# Mutations at a nanobody interface with a DUF6950 protein

The target is a DUF6950 domain-containing protein from Alteromonadales: MRKINWATALTRLILDNMDRPFEWGKFDCCLFAADAVQLITGQDYAAPFRGTYTTQLGAARSLKRYGAGTIQATLNAQLGPPHEVGYLSDGDLCLVETDQGDTAAIFQSNAIWTPGPTGLLPIHTPPKAVWRL

The starting binder is a nanobody (VHH): QVQLQESGGGSVQAGGSLRLSCVASGSVTPPMVMDWYRQAPGKQRELVAGITGSGRTVYGDFVKGRFTISRDNAKNTVYLQMDSLKPEDTAVYYCAAREYREARRRDTYWGHGTQVTVSS

The site centers on a helical stretch of the target, where hydrophobic Leu15 and Met18 lie among charged Arg12, Asp16 and, in the following loop, Asp19. The binder meets it with its framework and its three variable loops, CDR1 to CDR3. Numbering is sequential along each chain and follows no antibody scheme.

All structures and binding changes come from a computational model, and none is measured. Each step modifies the parent, meaning the best design so far, and is compared with it.

## 1. Arg106

The first mutation puts phenylalanine in place of Arg106, a CDR3 residue that only grazes target Asp16. This form of the binder is predicted to grip the target about as tightly as the parent, which is retained. The ring rests against Asp16 and the pose shifts. Binder Asp35 gains a salt bridge to target Arg12 while binder Leu47 loses target Thr8 and Thr11, so gains and losses may cancel.

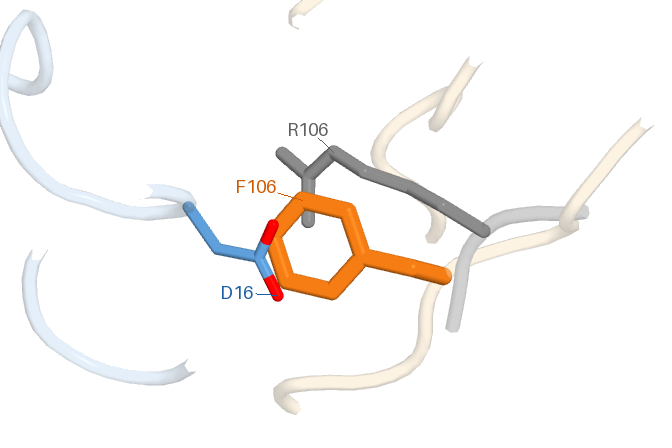
Phenylalanine (orange) in place of Arg106 (gray), with target Asp16 (blue). Dashes in these pictures mark polar contacts in a single prediction; the text follows the consensus of the predictions, so the two can differ.

## 2. Met32

This step tests serine in place of Met32, a CDR1 residue with no lasting target contact. Predicted binding holds, and the parent stays. Serine also makes no stable contact, which probably explains the tolerance, although binder Leu47 slips away from target Thr11.

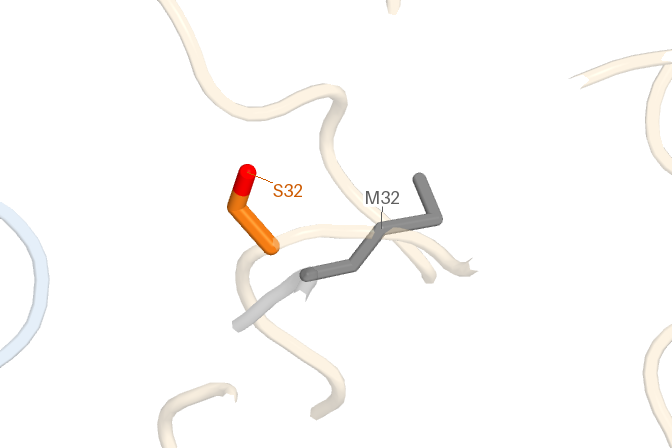
Serine in place of Met32, with no target residue near enough to show.

## 3. Tyr59

Tryptophan goes in place of Tyr59 in CDR2, whose backbone hydrogen-bonds to target Gln108. Against the target, this makes for a worse predicted binder, and it is dropped. The backbone bond survives, but binder Val58 loses contact with target Met18, suggesting that the larger ring disturbs its neighbor.

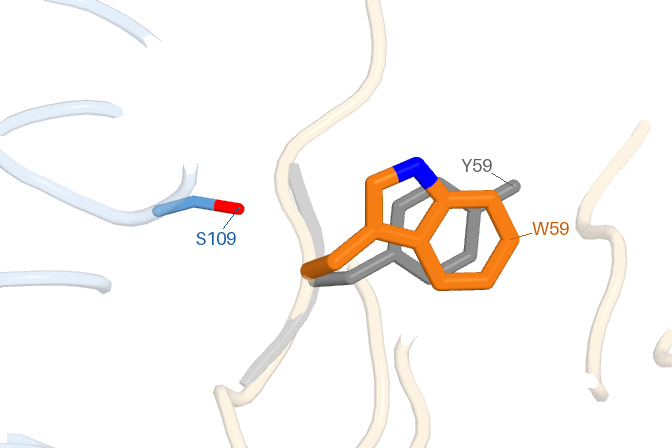
Tryptophan in place of Tyr59, beside target Ser109.

## 4. Arg101

Leucine in place of Arg101 alters a CDR3 position that has no consistent partner on the target. For this binder, the modelled association is on par with the parent, which remains. Leucine only brushes target Asp16, Asn17 and Arg20, a polar patch that probably offers it little, and binder Leu47 loses its packing against target Thr8.

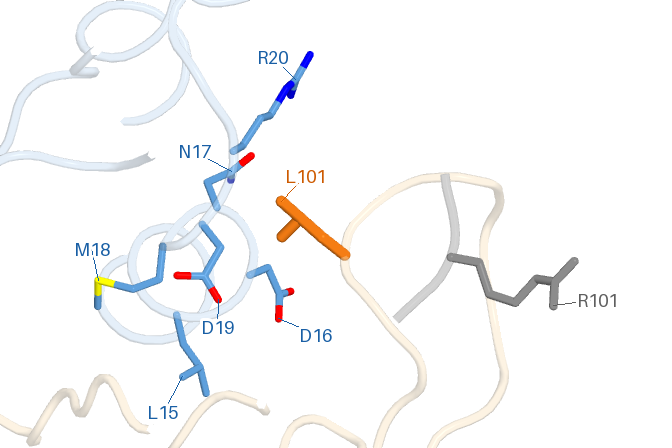
Leucine in place of Arg101 near target Leu15 through Arg20, with the old binder laid onto the new pose.

## 5. Gly50 and Tyr59

CDR2 receives alanine in place of Gly50, which grazes target Leu15, and leucine in place of Tyr59, whose backbone bonds to target Gln108. This form is predicted to grip far less tightly and is discarded. No reliable pose emerges, and the loss cannot be assigned to either mutation alone.

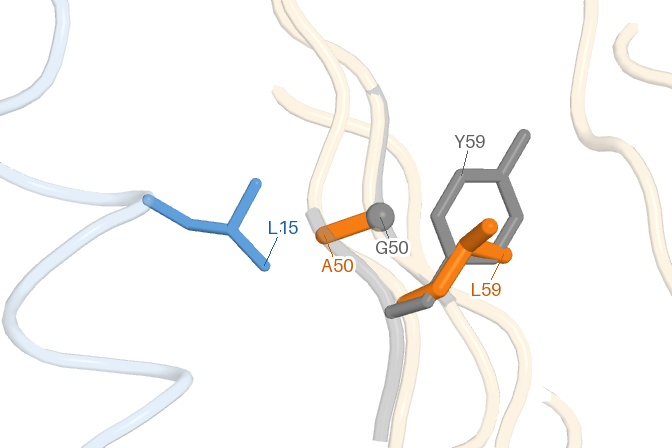
Alanine in place of Gly50 and leucine in place of Tyr59, laid onto the parent's pose, with target Leu15.

## 6. Arg56 and Tyr100

This step combines isoleucine in place of Arg56 (CDR2) with threonine in place of Tyr100 (CDR3). The arginine lies against target Met18 and hydrogen-bonds to the target backbone at Met18 and Leu120. The tyrosine lies against target Asp16 and bonds to the backbone there and at Leu15. Predicted binding worsens sharply, and the parent stays. The binder cannot be placed with confidence. Lost hydrogen bonds are a plausible cause, at either position or both.

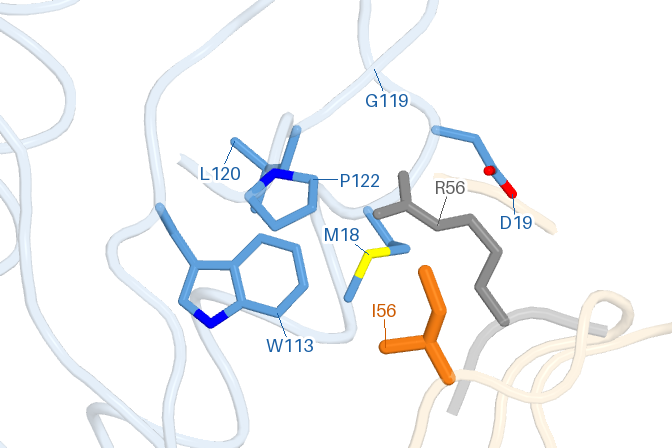
Isoleucine in place of Arg56, near target Met18, Trp113 and Leu120.

## 7. Gly50

Lysine in place of Gly50 adds a long, charged side chain where CDR2 lightly meets target Leu15. It makes for a worse predicted binder and is not kept. The pose is uncertain, but there may be little room for a side chain beside the target helix.

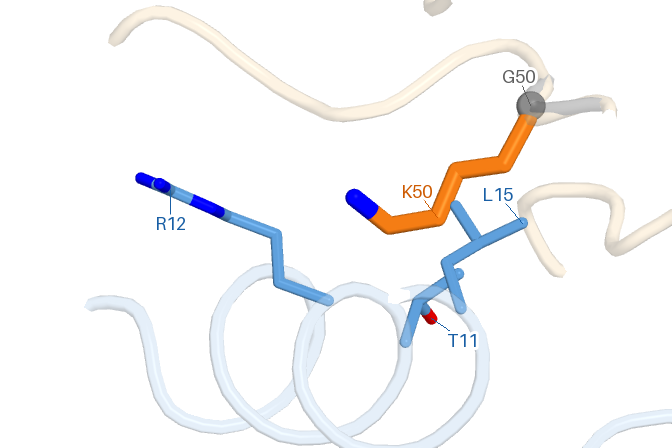
Lysine in place of Gly50, laid onto the parent's pose, with target Thr11, Arg12 and Leu15.

## 8. Arg98

Lysine goes in place of Arg98, a CDR3 residue that forms a salt bridge with target Asp16 and lies against target Arg12 despite their like charges. The computed association is strongly disfavored relative to the parent, which stands. No dependable pose results. Because lysine keeps the charge, arginine's reach or its flat guanidinium group is probably what matters.

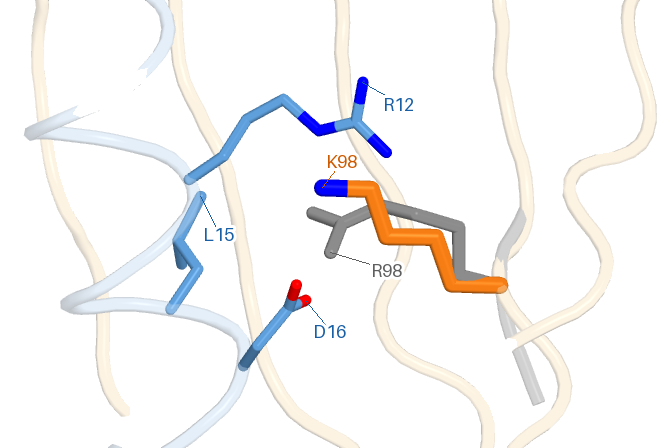
Lysine in place of Arg98, laid onto the parent's pose, with target Arg12, Leu15 and Asp16.

## 9. Tyr100

Arginine in place of Tyr100 removes the CDR3 ring that rests on target Asp16 and bonds to the target backbone at Leu15 and Asp16. The arginine form is predicted to grip more tightly and becomes the parent. Arg100 makes no persistent target contact here, so the contacts do not explain the gain.

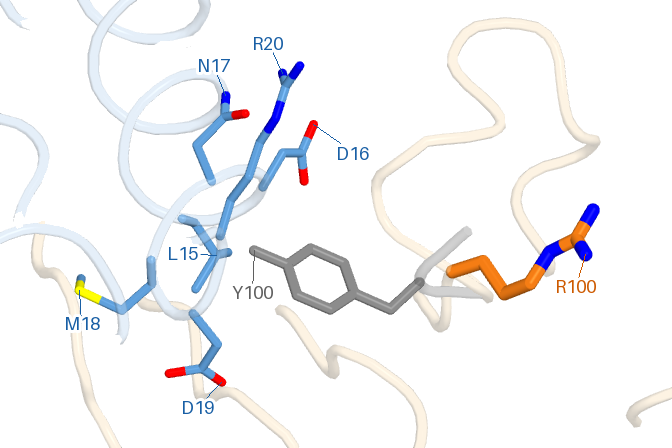
Arginine in place of Tyr100, with target Leu15 through Arg20.

## 10. Tyr59

The mutation here is asparagine in place of Tyr59, the CDR2 backbone partner of target Gln108. Predicted binding holds, and the parent is unchanged. Backbone hydrogen bonding now extends to target Ser109 as well, and binder Arg106 settles against target Asp16. An interaction made through the backbone may have little need of the ring.

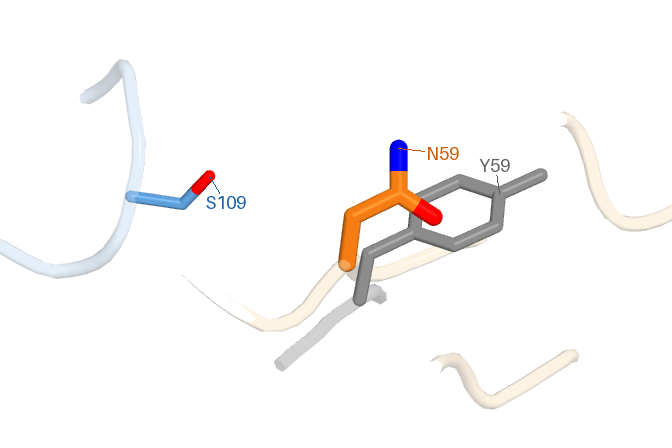
Asparagine in place of Tyr59, beside target Ser109.

## 11. Ser54

Isoleucine goes in place of Ser54, which hydrogen-bonds from CDR2 to target Asp19. The result is a worse predicted binder, and serine is kept. Isoleucine and binder Thr52 press against Asp19, and binder Arg106 bonds to the backbone of target Asp16. These gains apparently do not repay the cost of giving a carboxylate a nonpolar neighbor instead of a hydroxyl.

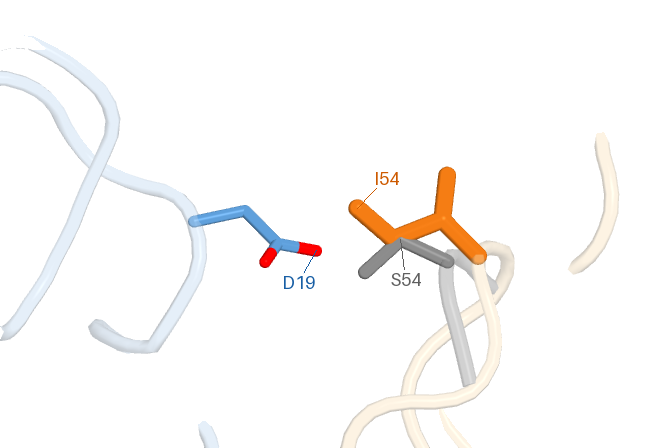
Isoleucine in place of Ser54, beside target Asp19.

## 12. Gly50 and Thr52

CDR2 takes alanine in place of Gly50 and serine in place of Thr52. The glycine skims target Leu15, while the threonine rests on target Met18 and hydrogen-bonds to target Asp19. The modelled association is strongly disfavored relative to the parent, and both mutations are dropped. As with every Gly50 replacement so far, the pose is unresolved. Crowding is plausible, although losing threonine's methyl group may also contribute.

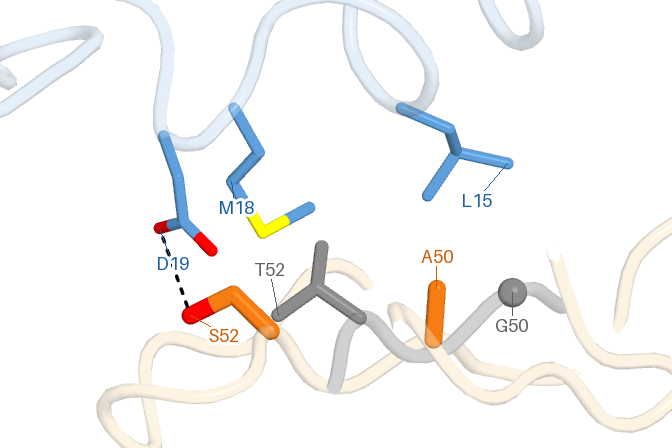
Alanine in place of Gly50 and serine in place of Thr52, with target Leu15, Met18 and Asp19.

## 13. Arg106

Phenylalanine again goes in place of Arg106, which has no stable target contact in the present parent. This form is predicted to grip far more tightly and becomes the parent. As in step 1, the ring meets target Asp16, the pose shifts and binder Asp35 pairs with target Arg12. Binder Thr52 and Ser54 add contacts with target Asp19, while binder Leu47 loosens its hold on the helix. The parents of the two steps differ only at position 100, so the benefit appears to depend on having arginine rather than tyrosine there.

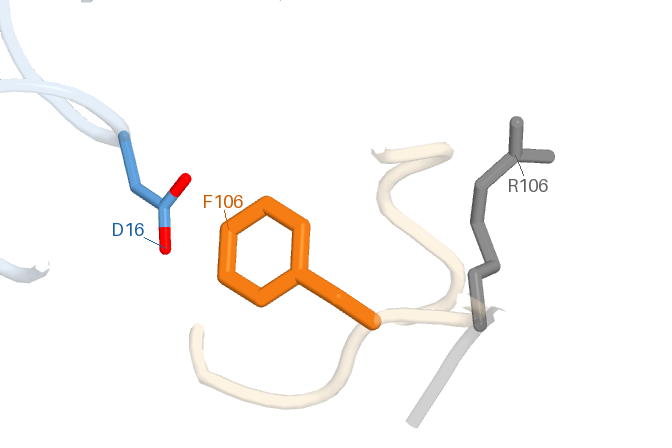
Phenylalanine in place of Arg106, beside target Asp16.

## 14. Val33 and Gly53

This step pairs serine in place of Val33 (CDR1), which packs against target Leu15, with lysine in place of Gly53 (CDR2), which grazes target Asp19. Predicted binding improves, and both mutations are carried forward. Ser33 hydrogen-bonds to target Arg12, whereas Lys53 scarcely reaches Asp19. Binder Met32 gains packing with target Asp16, and binder Gln44 with target Ile4 and Asn5, while hydrogen bonds to target Asn17, Asp19 and Arg20 are lost. The new polar partner for Arg12 may help, but neither mutation is tested alone.

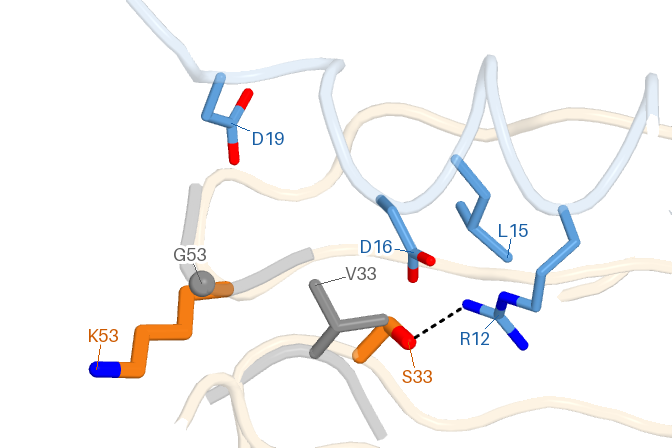
Serine in place of Val33 and lysine in place of Gly53, with target Arg12, Leu15, Asp16 and Asp19.

## 15. Ser54 and Arg98

Lysine goes in place of Ser54, the hydrogen-bond partner of target Asp19, and tyrosine in place of Arg98, which engages target Arg12 and Asp16. Together they make for a far worse predicted binder and are discarded. Lysine touches Asp19 without the hydrogen bond, and tyrosine keeps the Arg12 packing without the Asp16 salt bridge. Framework contacts with target Ile4 and Asn5 also disappear. Either lost polar interaction could contribute.

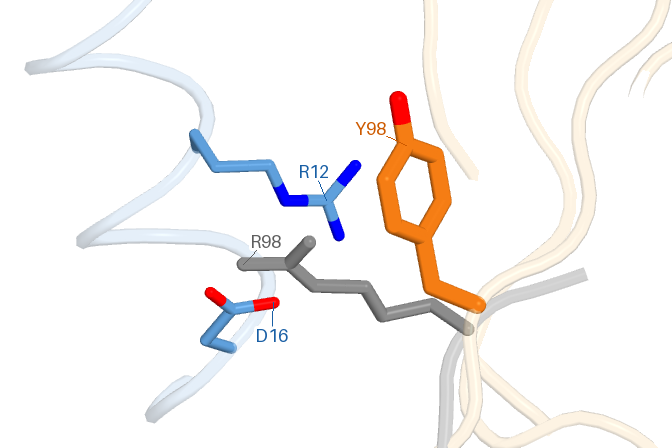
Tyrosine in place of Arg98, with target Arg12 and Asp16.

## 16. Tyr59

Glutamine in place of Tyr59 changes the CDR2 residue whose backbone bonds to target Gln108. The computed association is on par with the parent, so tyrosine stays. The bond persists, again suggesting that a smaller polar side chain serves about as well.

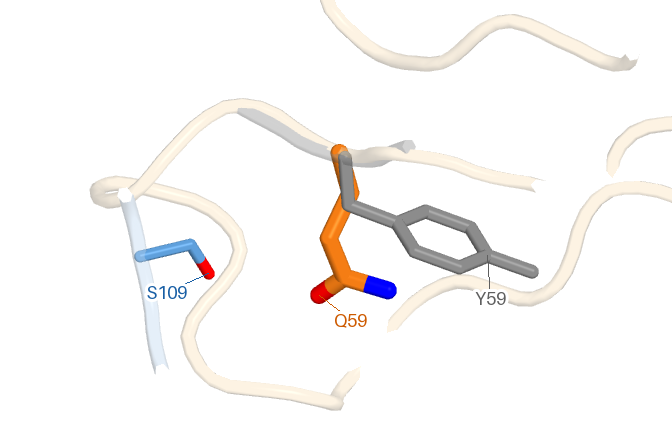
Glutamine in place of Tyr59, beside target Ser109.

## 17. Ile51 and Arg56

CDR2 receives phenylalanine in place of Ile51, which brushes target Leu15, and leucine in place of Arg56, which bonds to the target backbone at Met18 and Leu120. This form is expected to grip far less tightly and is dropped. Its pose is uncertain. Leucine, like isoleucine in step 6, cannot supply arginine's side-chain hydrogen bonds, though the added ring may also be responsible.

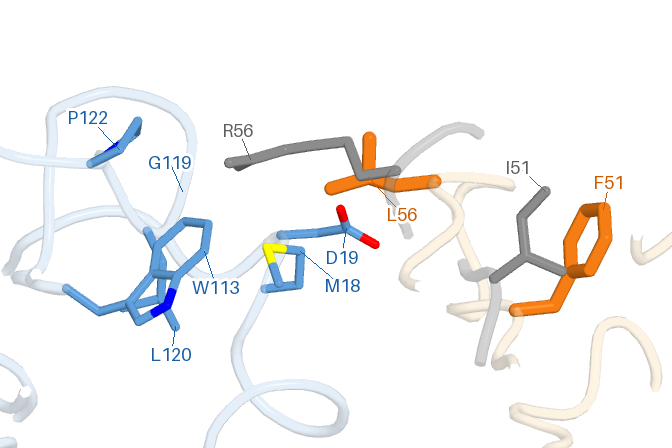
Phenylalanine in place of Ile51 and leucine in place of Arg56, with target Met18, Trp113 and Leu120.

## 18. Ser33 and Phe106

This step tests glycine in place of Ser33, which hydrogen-bonds to target Arg12, with threonine in place of Phe106, which rests on target Asp16. Predicted binding worsens greatly, and the parent stays. Threonine still meets Asp16, but glycine has no stable contact and binder Asp35 loses its salt bridge to Arg12. New contacts from binder Arg98 to target Leu15 and from binder Thr108 to target Arg12 apparently fail to compensate. The share due to each mutation is unknown.

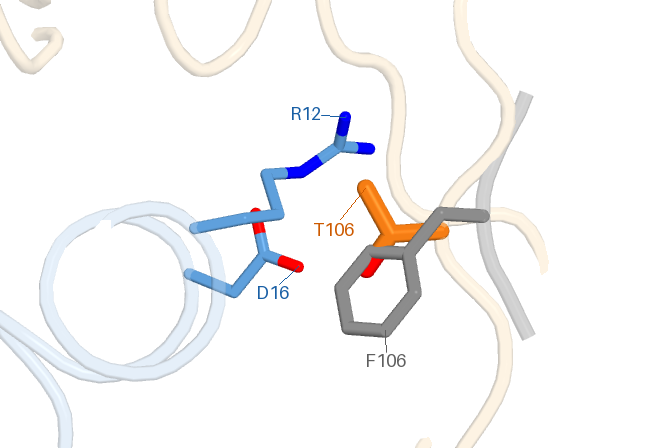
Threonine in place of Phe106, with target Arg12 and Asp16.

## The resulting design

The best design carries Ser33, Lys53, Arg100 and Phe106, and is predicted to bind far better than the start, with a confidently modelled interface: QVQLQESGGGSVQAGGSLRLSCVASGSVTPPMSMDWYRQAPGKQRELVAGITKSGRTVYGDFVKGRFTISRDNAKNTVYLQMDSLKPEDTAVYYCAARERREARRFDTYWGHGTQVTVSS

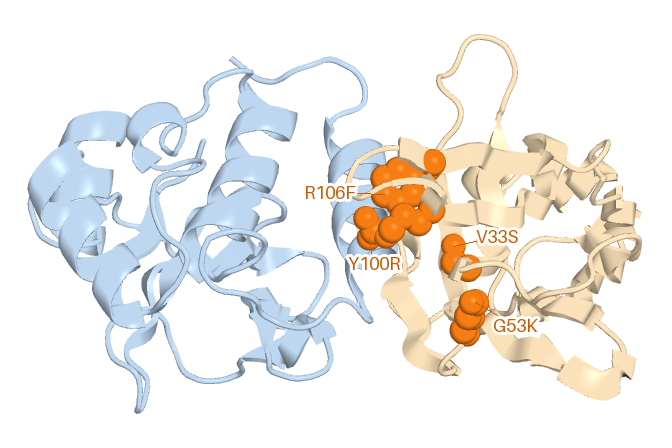
The final complex, with the target pale blue, the binder pale orange and side chains that differ from the start as orange spheres.

The predictions favor a binder that covers target Leu15 and Met18 with nonpolar groups, here from Leu47 and Val58, and gives the surrounding charges well-fitted partners. Binder Ser33, Asp35 and Tyr37 offer hydroxyls and a carboxylate to target Arg12. Target Asp16 is best served by arginine at binder position 98, together with phenylalanine at 106 when position 100 is arginine. In CDR2, the favored arrangement keeps small hydroxyl side chains at 52 and 54 for target Asp19, and arginine at 56 for the target backbone, although positions 52 and 56 are changed only alongside other mutations.

Binder position 59 tolerates asparagine or glutamine, but the predictions disfavor tryptophan there. They also weigh against adding a side chain at Gly50, treating lysine as a substitute for Arg98, and trading the side-chain hydrogen bonds of CDR2 for nonpolar bulk.